# Antibody Fv substitutions against a Deinococcus MerR family transcriptional regulator

Target sequence: MSAPIPLSIQEAAARLGVSPHTLRYYDREGLLDVPRASGGERRYSERELTLLRFLLHLRGTGMGMAGLRAYMALVREGEHTAPERRALLVAHEREVEARLLELQADLGAIRAKIARYDAHLGCDGAPARPVLDGPVLAAQRAAPPEVNA

Starting Fv, numbered sequentially along each chain: VH: DVQLQESGPSLVKPSQTLSLTCSVTGDSVSRDVWSWIRKFPGNRLEYMGYVTRRGNLNYNPSLKSRISITRDTSKNQYYLDLNSVTTEDTATYYCANQRLEYWGQGTLVTVSA VL: DIVLTQSPATLSVTPGNSVSLSCRASQSVGNFLHWYQQKSHESPRLLIKYATSRLSGIPSRFSGSGSGTDFTLSINSVETEDFGMYFCQQWKSPPFTFGGGTKLEIK

Modelled complex:
Amino acid sequence: MSAPIPLSIQEAAARLGVSPHTLRYYDREGLLDVPRASGGERRYSERELTLLRFLLHLRGTGMGMAGLRAYMALVREGEHTAPERRALLVAHEREVEARLLELQADLGAIRAKIARYDAHLGCDGAPARPVLDGPVLAAQRAAPPEVNA
Amino acid sequence: DVQLQESGPSLVKPSQTLSLTCSVTGDSVSRDVWSWIRKFPGNRLEYMGYVTRRGNLNYNPSLKSRISITRDTSKNQYYLDLNSVTTEDTATYYCANQRLEYWGQGTLVTVSA
Amino acid sequence: DIVLTQSPATLSVTPGNSVSLSCRASQSVGNFLHWYQQKSHESPRLLIKYATSRLSGIPSRFSGSGSGTDFTLSINSVETEDFGMYFCQQWKSPPFTFGGGTKLEIK
Repeated sequence: MSAPIPLSIQEAAARLGVSPHTLRYYDREGLLDVPRASGGERRYSERELTLLRFLLHLRGTGMGMAGLRAYMALVREGEHTAPERRALLVAHEREVEARLLELQADLGAIRAKIARYDAHLGCDGAPARPVLDGPVLAAQRAAPPEVNA
Repeated sequence: DVQLQESGPSLVKPSQTLSLTCSVTGDSVSRDVWSWIRKFPGNRLEYMGYVTRRGNLNYNPSLKSRISITRDTSKNQYYLDLNSVTTEDTATYYCANQRLEYWGQGTLVTVSA
Repeated sequence: DIVLTQSPATLSVTPGNSVSLSCRASQSVGNFLHWYQQKSHESPRLLIKYATSRLSGIPSRFSGSGSGTDFTLSINSVETEDFGMYFCQQWKSPPFTFGGGTKLEIK
């Protein structure tokens, strides 16, 4: 059963899948003005949770704190900044896409190395042989191990 | 504002190396992922490969070890070399950026004796 | 390799009518599917990214739908400038592949 809104910092952190330290850090860095109860404890409403989920997506995809601050400054300024917020997110989307392609290339190199180890470890019954170590380039990837002439 | 332009020979003999240049303006070749694509007669498109911002490569396995993609950041260009061509390599060759959002005009390369 | 099958190969339409173009993947590509238009003597033009997201400057009569293996490009009220070739392309997994294309022509 989920706790009723507004949430404590512990409940919000659990709901968002982060530590309470992360939420304290975001509050300390001024990303989000989290309301406090009369006893001083932070109170996280559905609005704060929605904004935090999105900031966590931006952070998890590599946006730095300066970018998060710039985005939130535009949010605080009001609805008229929507075009600028969109432009910032479009630029971030392009950055994330470039990193996805980089990861695809890296994964290809890893798969090529795995295939060479599979062959050297004798998945066809042959005795294990040393793998030629070095950067796995696309021209060398996935090639079966060869007997050196 | 990003523009790409292919250049190179329009006729290549079988068994030779097809070499093309893509000149990039409006962005640095080191700041994006760059691709080569070709279109065969009959409207079949083939994605040939790409080079990443870090210089890593991903080639279409159908081209095996015949393909090489390289960059020259000082000239803001990247290149395609395709070795040991046959008449089946006759195609229009395009350079393009990461999502194939910006394309060059294309250059027809004919492979014939 | 992920094979993309486009149908029909040729689609004849009277301007003003609406059409739907199909692209089917041999295995799931999630939403990592793009749609391109190519007119004679031009380079391909990206219309729709991630199955449904229309690029800035693309007329609203173009829309994309689907996910996984079945995708559709819809053109409401086709205009004469829309005739040409249409390709789908997956970028879920290298090698990235294109469909065989659909030729949209005047009826």

All structures and outcomes here are model-based predictions, and none has been tested experimentally.

## Step 1: heavy tyrosine 50 to aspartate and arginine 53 to glutamate

Heavy Tyr50 packs against target Leu101 and hydrogen-bonds to its backbone, while heavy Arg53 pairs with target Glu95 and touches Ala98. Predicted affinity for the variant goes down, so the starting Fv remains the working design. No reliable pose emerges, plausibly because the new carboxylates face an already acidic helix.

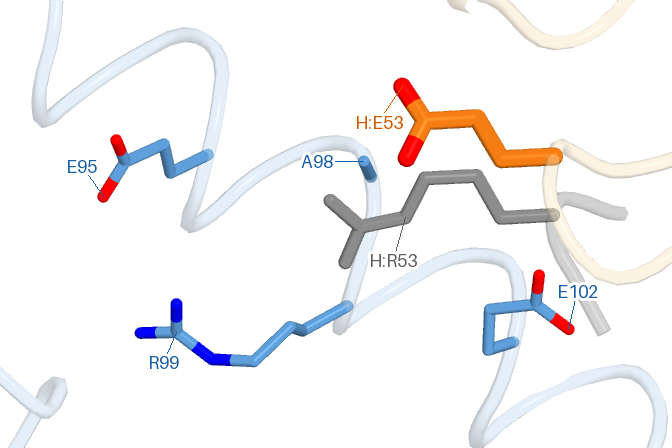
Heavy arginine 53 to glutamate near target Glu95 and Glu102, with old side chains gray, new ones orange and target residues blue. Here and below, any dashes link polar atoms that lie close in one sampled model; some don't hold up in repeat predictions, and the text doesn't count them.

## Step 2: light tyrosine 50 to lysine and lysine 92 to glutamate

Light Tyr50 packs on and hydrogen-bonds to target Glu97, and the backbone of light Lys92 bonds to target Gln104. With these substitutions, the Fv is expected to bind less tightly, and they are dropped. The pose is uncertain. Lysine complements Glu97 in charge but may be a poor substitute for the phenol ring.

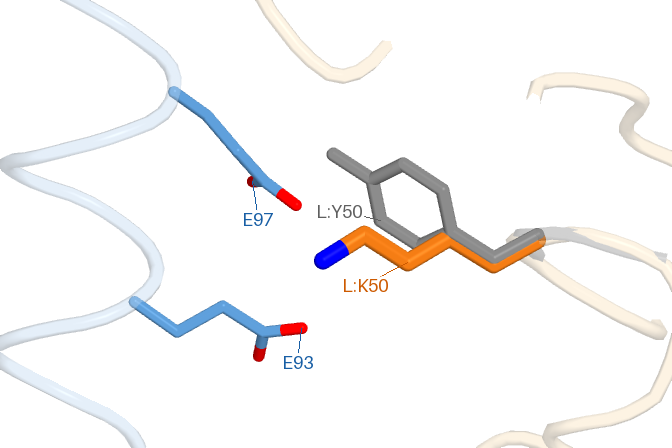
Light tyrosine 50 to lysine, overlaid on the earlier pose beside target Glu93 and Glu97.

## Step 3: heavy valine 33 to serine and tyrosine 50 to phenylalanine; light tyrosine 50 to lysine and phenylalanine 96 to tyrosine

Heavy Val33, heavy Tyr50 and light Phe96 surround target Leu101, and light Tyr50 holds target Glu97. The set likely makes a looser binder and is discarded. No dependable pose results. Less nonpolar cover for Leu101, or the loss of either Tyr50 hydroxyl, could contribute.

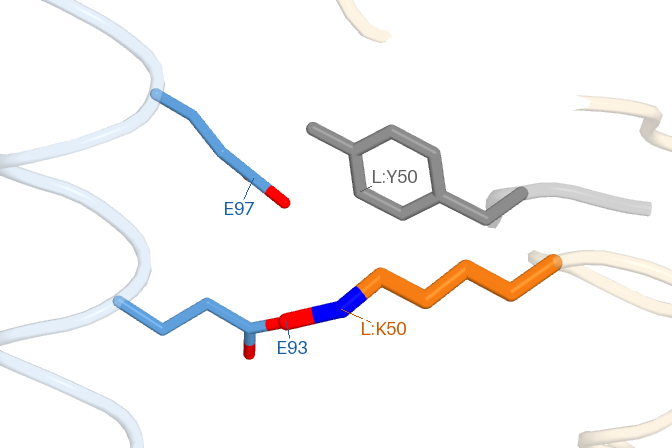
Light tyrosine 50 to lysine beside target Glu93 and Glu97.

## Step 4: heavy arginine 99 to tyrosine; light asparagine 31 to aspartate

Heavy Arg99 forms a salt bridge with target Glu97 but lies near the like-charged target Arg94. Light Asn31 has no steady contact. If both substitutions are introduced, predicted binding improves, and this becomes the working design.

Tyr99 packs on target Glu97 and Leu101, while Asp31 stays unengaged. Light Lys49 gains a salt bridge to Glu97, although light Tyr50 loses its packing there. Relief of repulsion from Arg94 may explain the gain.

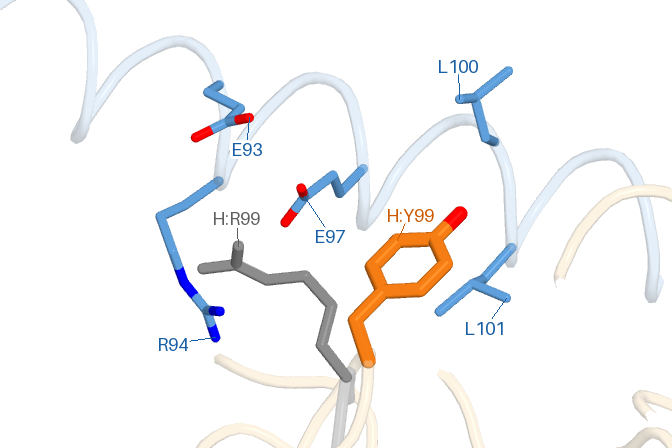
Heavy arginine 99 to tyrosine among target Arg94, Glu97 and Leu101.

## Step 5: heavy arginine 54 to asparagine and asparagine 56 to histidine; light lysine 49 to arginine and tyrosine 50 to histidine

Heavy Arg54 and Asn56 engage target Glu102 and Asp106. Light Lys49 pairs with target Glu93 and Glu97, and light Tyr50 bonds to Glu97. Predicted affinity falls, and the variant is set aside.

In a shifted pose, Arg49 keeps its salt bridges and His56 bonds to Asp106, but Asn54 and His50 only graze the target. Histidine may suit Glu97 less than tyrosine does, though no cause is isolated.

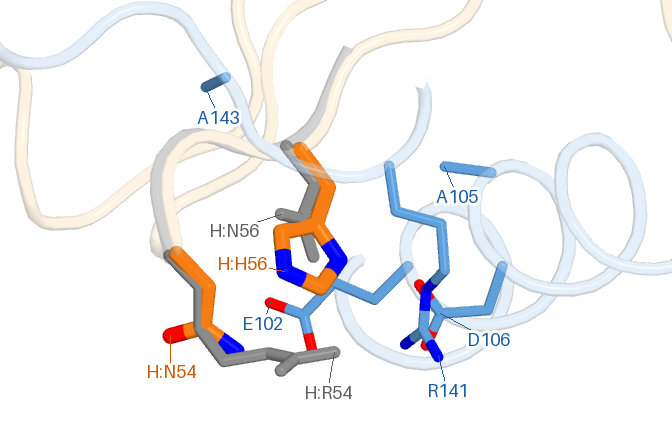
Heavy arginine 54 to asparagine and asparagine 56 to histidine near target Glu102 and Asp106, overlaid on the new pose.

## Step 6: heavy tyrosine 50 and asparagine 58, each to tryptophan

Heavy Tyr50 bonds to the target backbone at Leu101 and Ala105. Heavy Asn58 bonds to it at Gln104 and packs on Ala105. The variant is expected to bind much less tightly and is not kept. Its placement is unresolved, but the bulky indoles probably fit poorly so near the helix backbone.

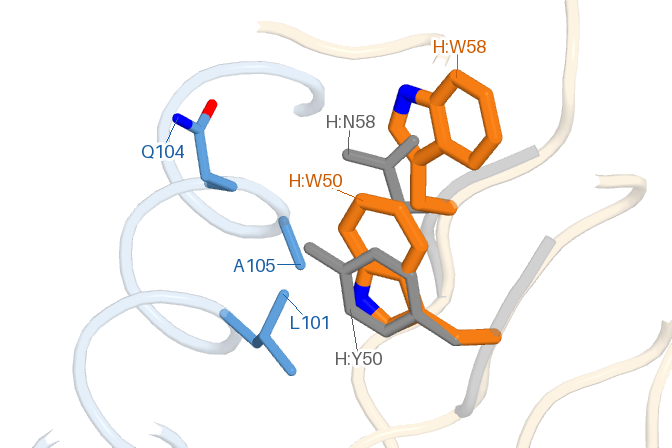
Both heavy-chain tryptophan substitutions, overlaid on the earlier pose beside target Leu101, Gln104 and Ala105.

## Step 7: heavy threonine 52 to tyrosine; light tyrosine 50 to arginine

Heavy Thr52 and light Tyr50 hydrogen-bond to target Glu102 and Glu97, respectively. The pair likely makes a far looser binder and is dropped. No trustworthy pose is found. A ring may crowd the space threonine occupies, and positive charge again seems not to replace light Tyr50.

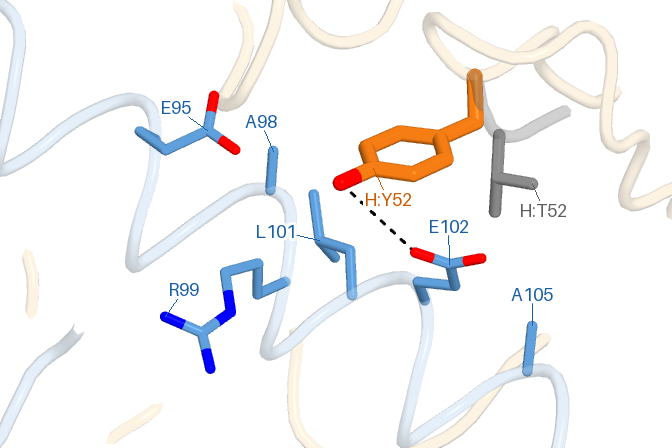
Heavy threonine 52 to tyrosine near target Ala98, Leu101 and Glu102.

## Step 8: heavy arginine 54 to lysine, asparagine 56 to serine, leucine 57 to valine and glutamine 98 to alanine

Heavy Arg54 and Asn56 engage target Glu102 and Asp106, and heavy Leu57 brushes target Ala105. Heavy Gln98 bonds to the target Arg94 backbone and packs on target Glu97 and Ala98. The computed verdict is improvement, and all four substitutions enter the working design.

Lys54 has no steady contact, and the other new residues touch only lightly. Heavy Arg53 gains a salt bridge to Glu102, while heavy Thr52 loses its bond there. These contacts do not explain the gain, but the original polar interactions appear dispensable.

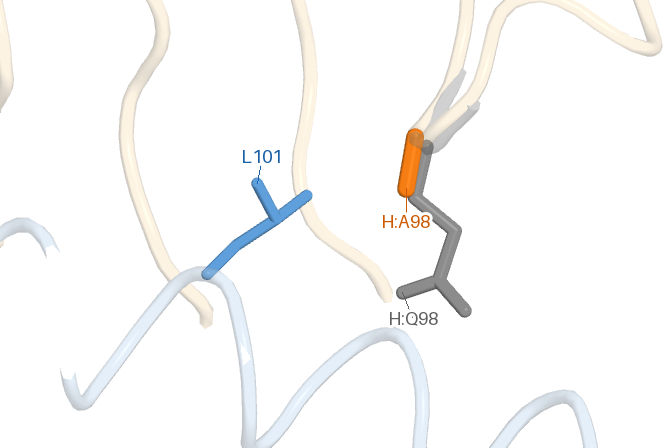
Heavy glutamine 98 to alanine beside target Leu101, overlaid on the new pose.

## Step 9: heavy tyrosine 99 to glutamine and tyrosine 102 to valine

Heavy Tyr99 packs on target Glu97 and Leu101, and heavy Tyr102 skims target Arg94. Predicted affinity stays about the same, so both tyrosines are retained. The pose shifts, Gln99 packs on Glu97 without Leu101, and Val102 loses contact. Light Trp91 gains packing on Glu97, perhaps compensating. A ring at heavy 99 seems optional.

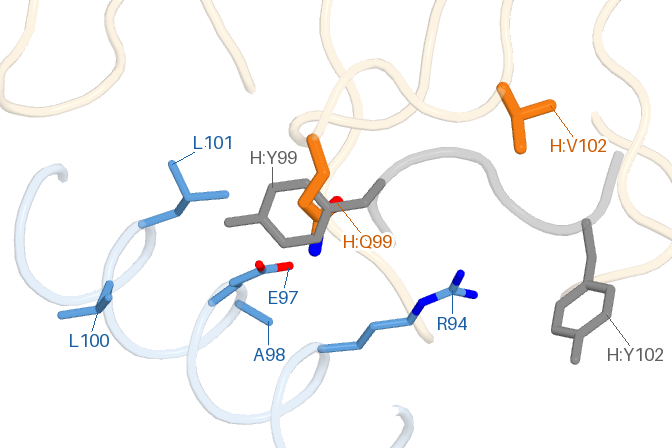
Heavy tyrosine 99 to glutamine and tyrosine 102 to valine near target Arg94, Glu97 and Leu101.

## Step 10: heavy aspartate 27 to asparagine, tyrosine 50 to arginine and alanine 98 to methionine; light tyrosine 50 to phenylalanine

Heavy Asp27 makes no steady contact, and heavy Ala98 grazes target Leu101. The heavy and light Tyr50 residues hold Leu101 and target Glu97, respectively. Much weaker binding is expected, and the set is discarded. Without a reliable pose, lost tyrosine hydrogen bonds and crowding around Leu101 remain only candidate causes.

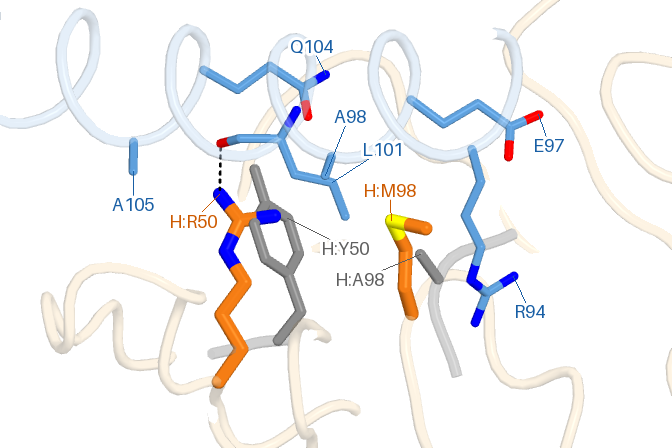
Heavy tyrosine 50 to arginine and alanine 98 to methionine around target Glu97 and Leu101.

## Step 11: heavy threonine 52 to leucine, glycine 55 to serine and tyrosine 99 to phenylalanine; light proline 94 to aspartate

Heavy Thr52 packs on target Glu102, heavy Tyr99 on Glu97 and Leu101, and light Pro94 on Gln104. Heavy Gly55 is unengaged. The set likely loosens binding greatly and is not adopted.

Phe99 keeps its packing and Leu52 adds Leu101, while Ser55 and Asp94 lack steady contacts. The pose shifts, and heavy Tyr50 loses its hold on Leu101, a loss that new contacts with target Arg86 and Arg94 apparently cannot offset.

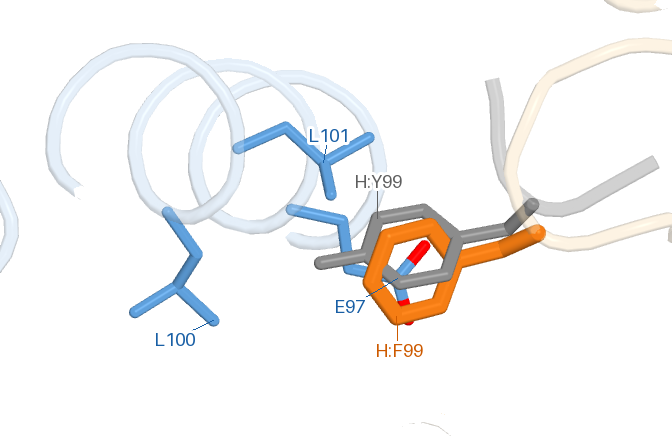
Heavy tyrosine 99 to phenylalanine beside target Glu97, Leu100 and Leu101.

## Step 12: heavy valine 33 to leucine; light phenylalanine 96 to isoleucine

Heavy Val33 packs on target Ala98 and Leu101, and light Phe96 on Leu101. With both substitutions, the predicted verdict is improvement, giving a new working design.

Leu33 keeps valine's partners, whereas Ile96 only brushes Leu101. The pose shifts, extending heavy Tyr99 onto target Arg94 and Ala98 but bringing light Lys49 near the like-charged Arg94. Redistributed nonpolar bulk may seat the helix better.

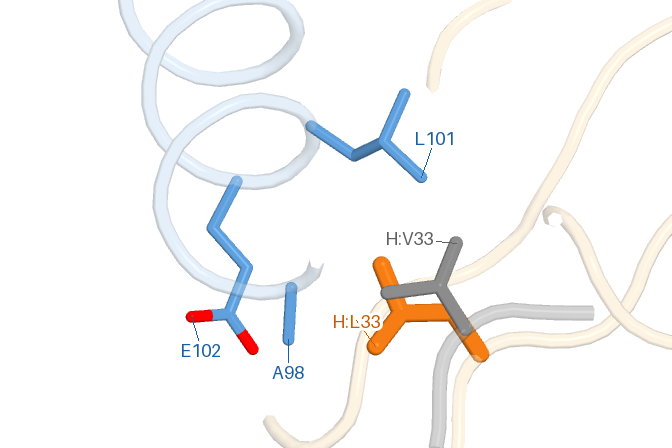
Heavy valine 33 to leucine beside target Ala98, Leu101 and Glu102.

## Step 13: heavy tyrosine 50 to threonine and alanine 98 to leucine

Heavy Tyr50 packs on target Leu101 and bonds to its backbone, while heavy Ala98 grazes it. Predicted affinity drops sharply, and the pair is dropped. Thr50 is apparently too short to reach the target. Leu98 packs on target Ala98 and Leu101 but may displace heavy Tyr99, which loses its contact with that alanine.

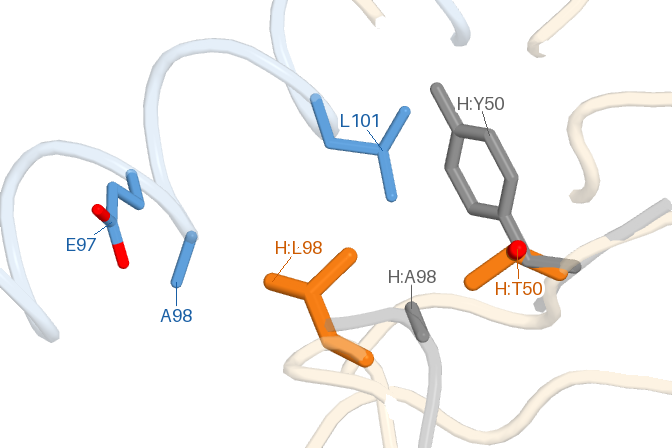
Heavy tyrosine 50 to threonine and alanine 98 to leucine near target Ala98 and Leu101, overlaid on the new pose.

## Step 14: heavy threonine 52 to asparagine; light tyrosine 50 to histidine

Heavy Thr52 packs on target Glu102, and light Tyr50 packs on and bonds to target Glu97. The variant is expected to bind far less tightly and is not retained.

Asn52 and His50 hydrogen-bond to these glutamates without packing on them. In the shifted pose, heavy Leu33 loses target Leu101, heavy Tyr50 loses its backbone bond, and heavy Arg53 releases Glu102. The polar contacts probably do not repay this disruption.

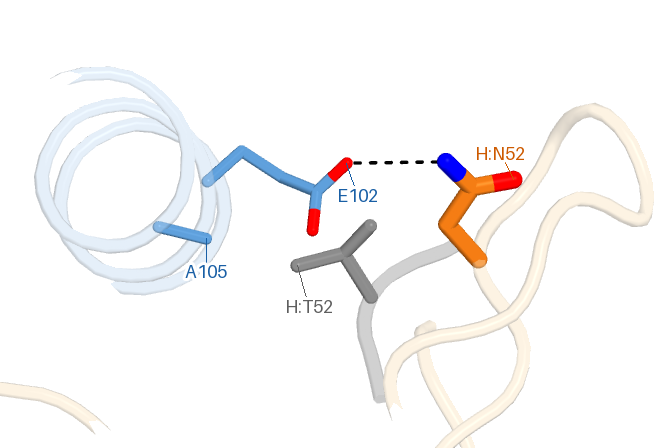
Heavy threonine 52 to asparagine beside target Glu102 and Ala105.

## Step 15: heavy asparagine 58 to valine and glutamate 101 to aspartate

Heavy Asn58 packs on target Ala105, and heavy Glu101 pairs with target Arg94. The variant is likely neither tighter nor looser, so the working design stands. Val58 packs on target Gln104 and Ala105, and Asp101 keeps the salt bridge, suggesting that both preserve the existing roles.

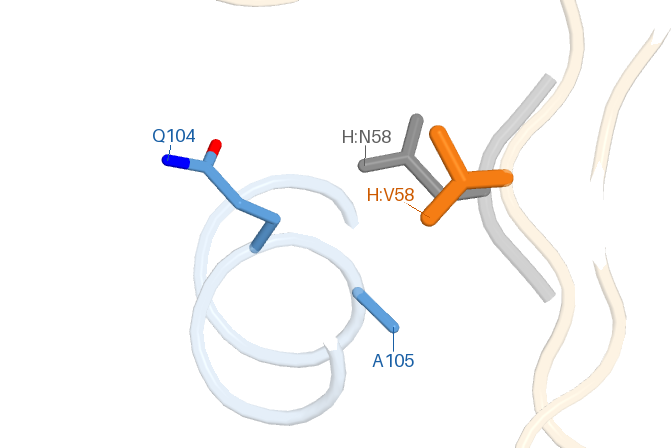
Heavy asparagine 58 to valine beside target Gln104 and Ala105.

## Step 16: heavy asparagine 58 to valine and alanine 98 to glutamine

Heavy Asn58 rests on target Ala105, and heavy Ala98 lightly touches target Leu101. The computed verdict is severe impairment, and the pair is discarded.

Val58 packs on Ala105 and Gln98 on Leu101, but the pose shifts and heavy Tyr99 loses target Ala98 and Leu101. Because Val58 is tolerated in step 15, crowding by glutamine is the likelier cause.

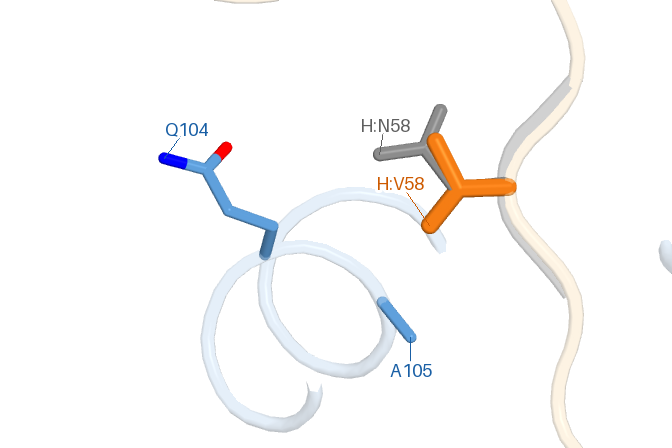
Heavy asparagine 58 to valine beside target Gln104 and Ala105, overlaid on the new pose.

## The resulting design and the target's preferences

The best design combines steps 4, 8 and 12. It is predicted to bind far better than the starting Fv, with moderate confidence in the modelled interface.

Final sequence: VH: DVQLQESGPSLVKPSQTLSLTCSVTGDSVSRDLWSWIRKFPGNRLEYMGYVTRKGSVNYNPSLKSRISITRDTSKNQYYLDLNSVTTEDTATYYCANAYLEYWGQGTLVTVSA VL: DIVLTQSPATLSVTPGNSVSLSCRASQSVGDFLHWYQQKSHESPRLLIKYATSRLSGIPSRFSGSGSGTDFTLSINSVETEDFGMYFCQQWKSPPITFGGGTKLEIK

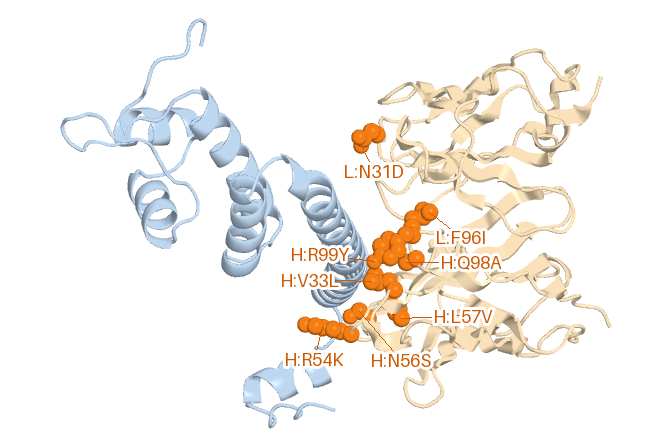
The final complex, with the target pale blue, the Fv pale orange and substituted side chains as orange spheres.

The predictions favor nonpolar cover over target Ala98 and Leu101, supplied by heavy Leu33, Tyr50 and Tyr99 and light Trp91. They favor tyrosine at position 50 of both chains, bonding to the target Leu101 backbone and to Glu97, and compact threonine at heavy 52 against target Glu102. Every variant replacing one of these three fares worse, although always alongside other substitutions. Heavy 99 suits an uncharged residue, and heavy 98 a small one.

Around this core, the models favor complementary charges: heavy Arg53 for target Glu95 and Glu102, light Lys49 for target Glu97, and an acid at heavy 101 for target Arg94. They disfavor acids facing the helix's glutamates, bulky residues at heavy 52, 58 or 98, and new contacts gained at the expense of the hold on Leu101.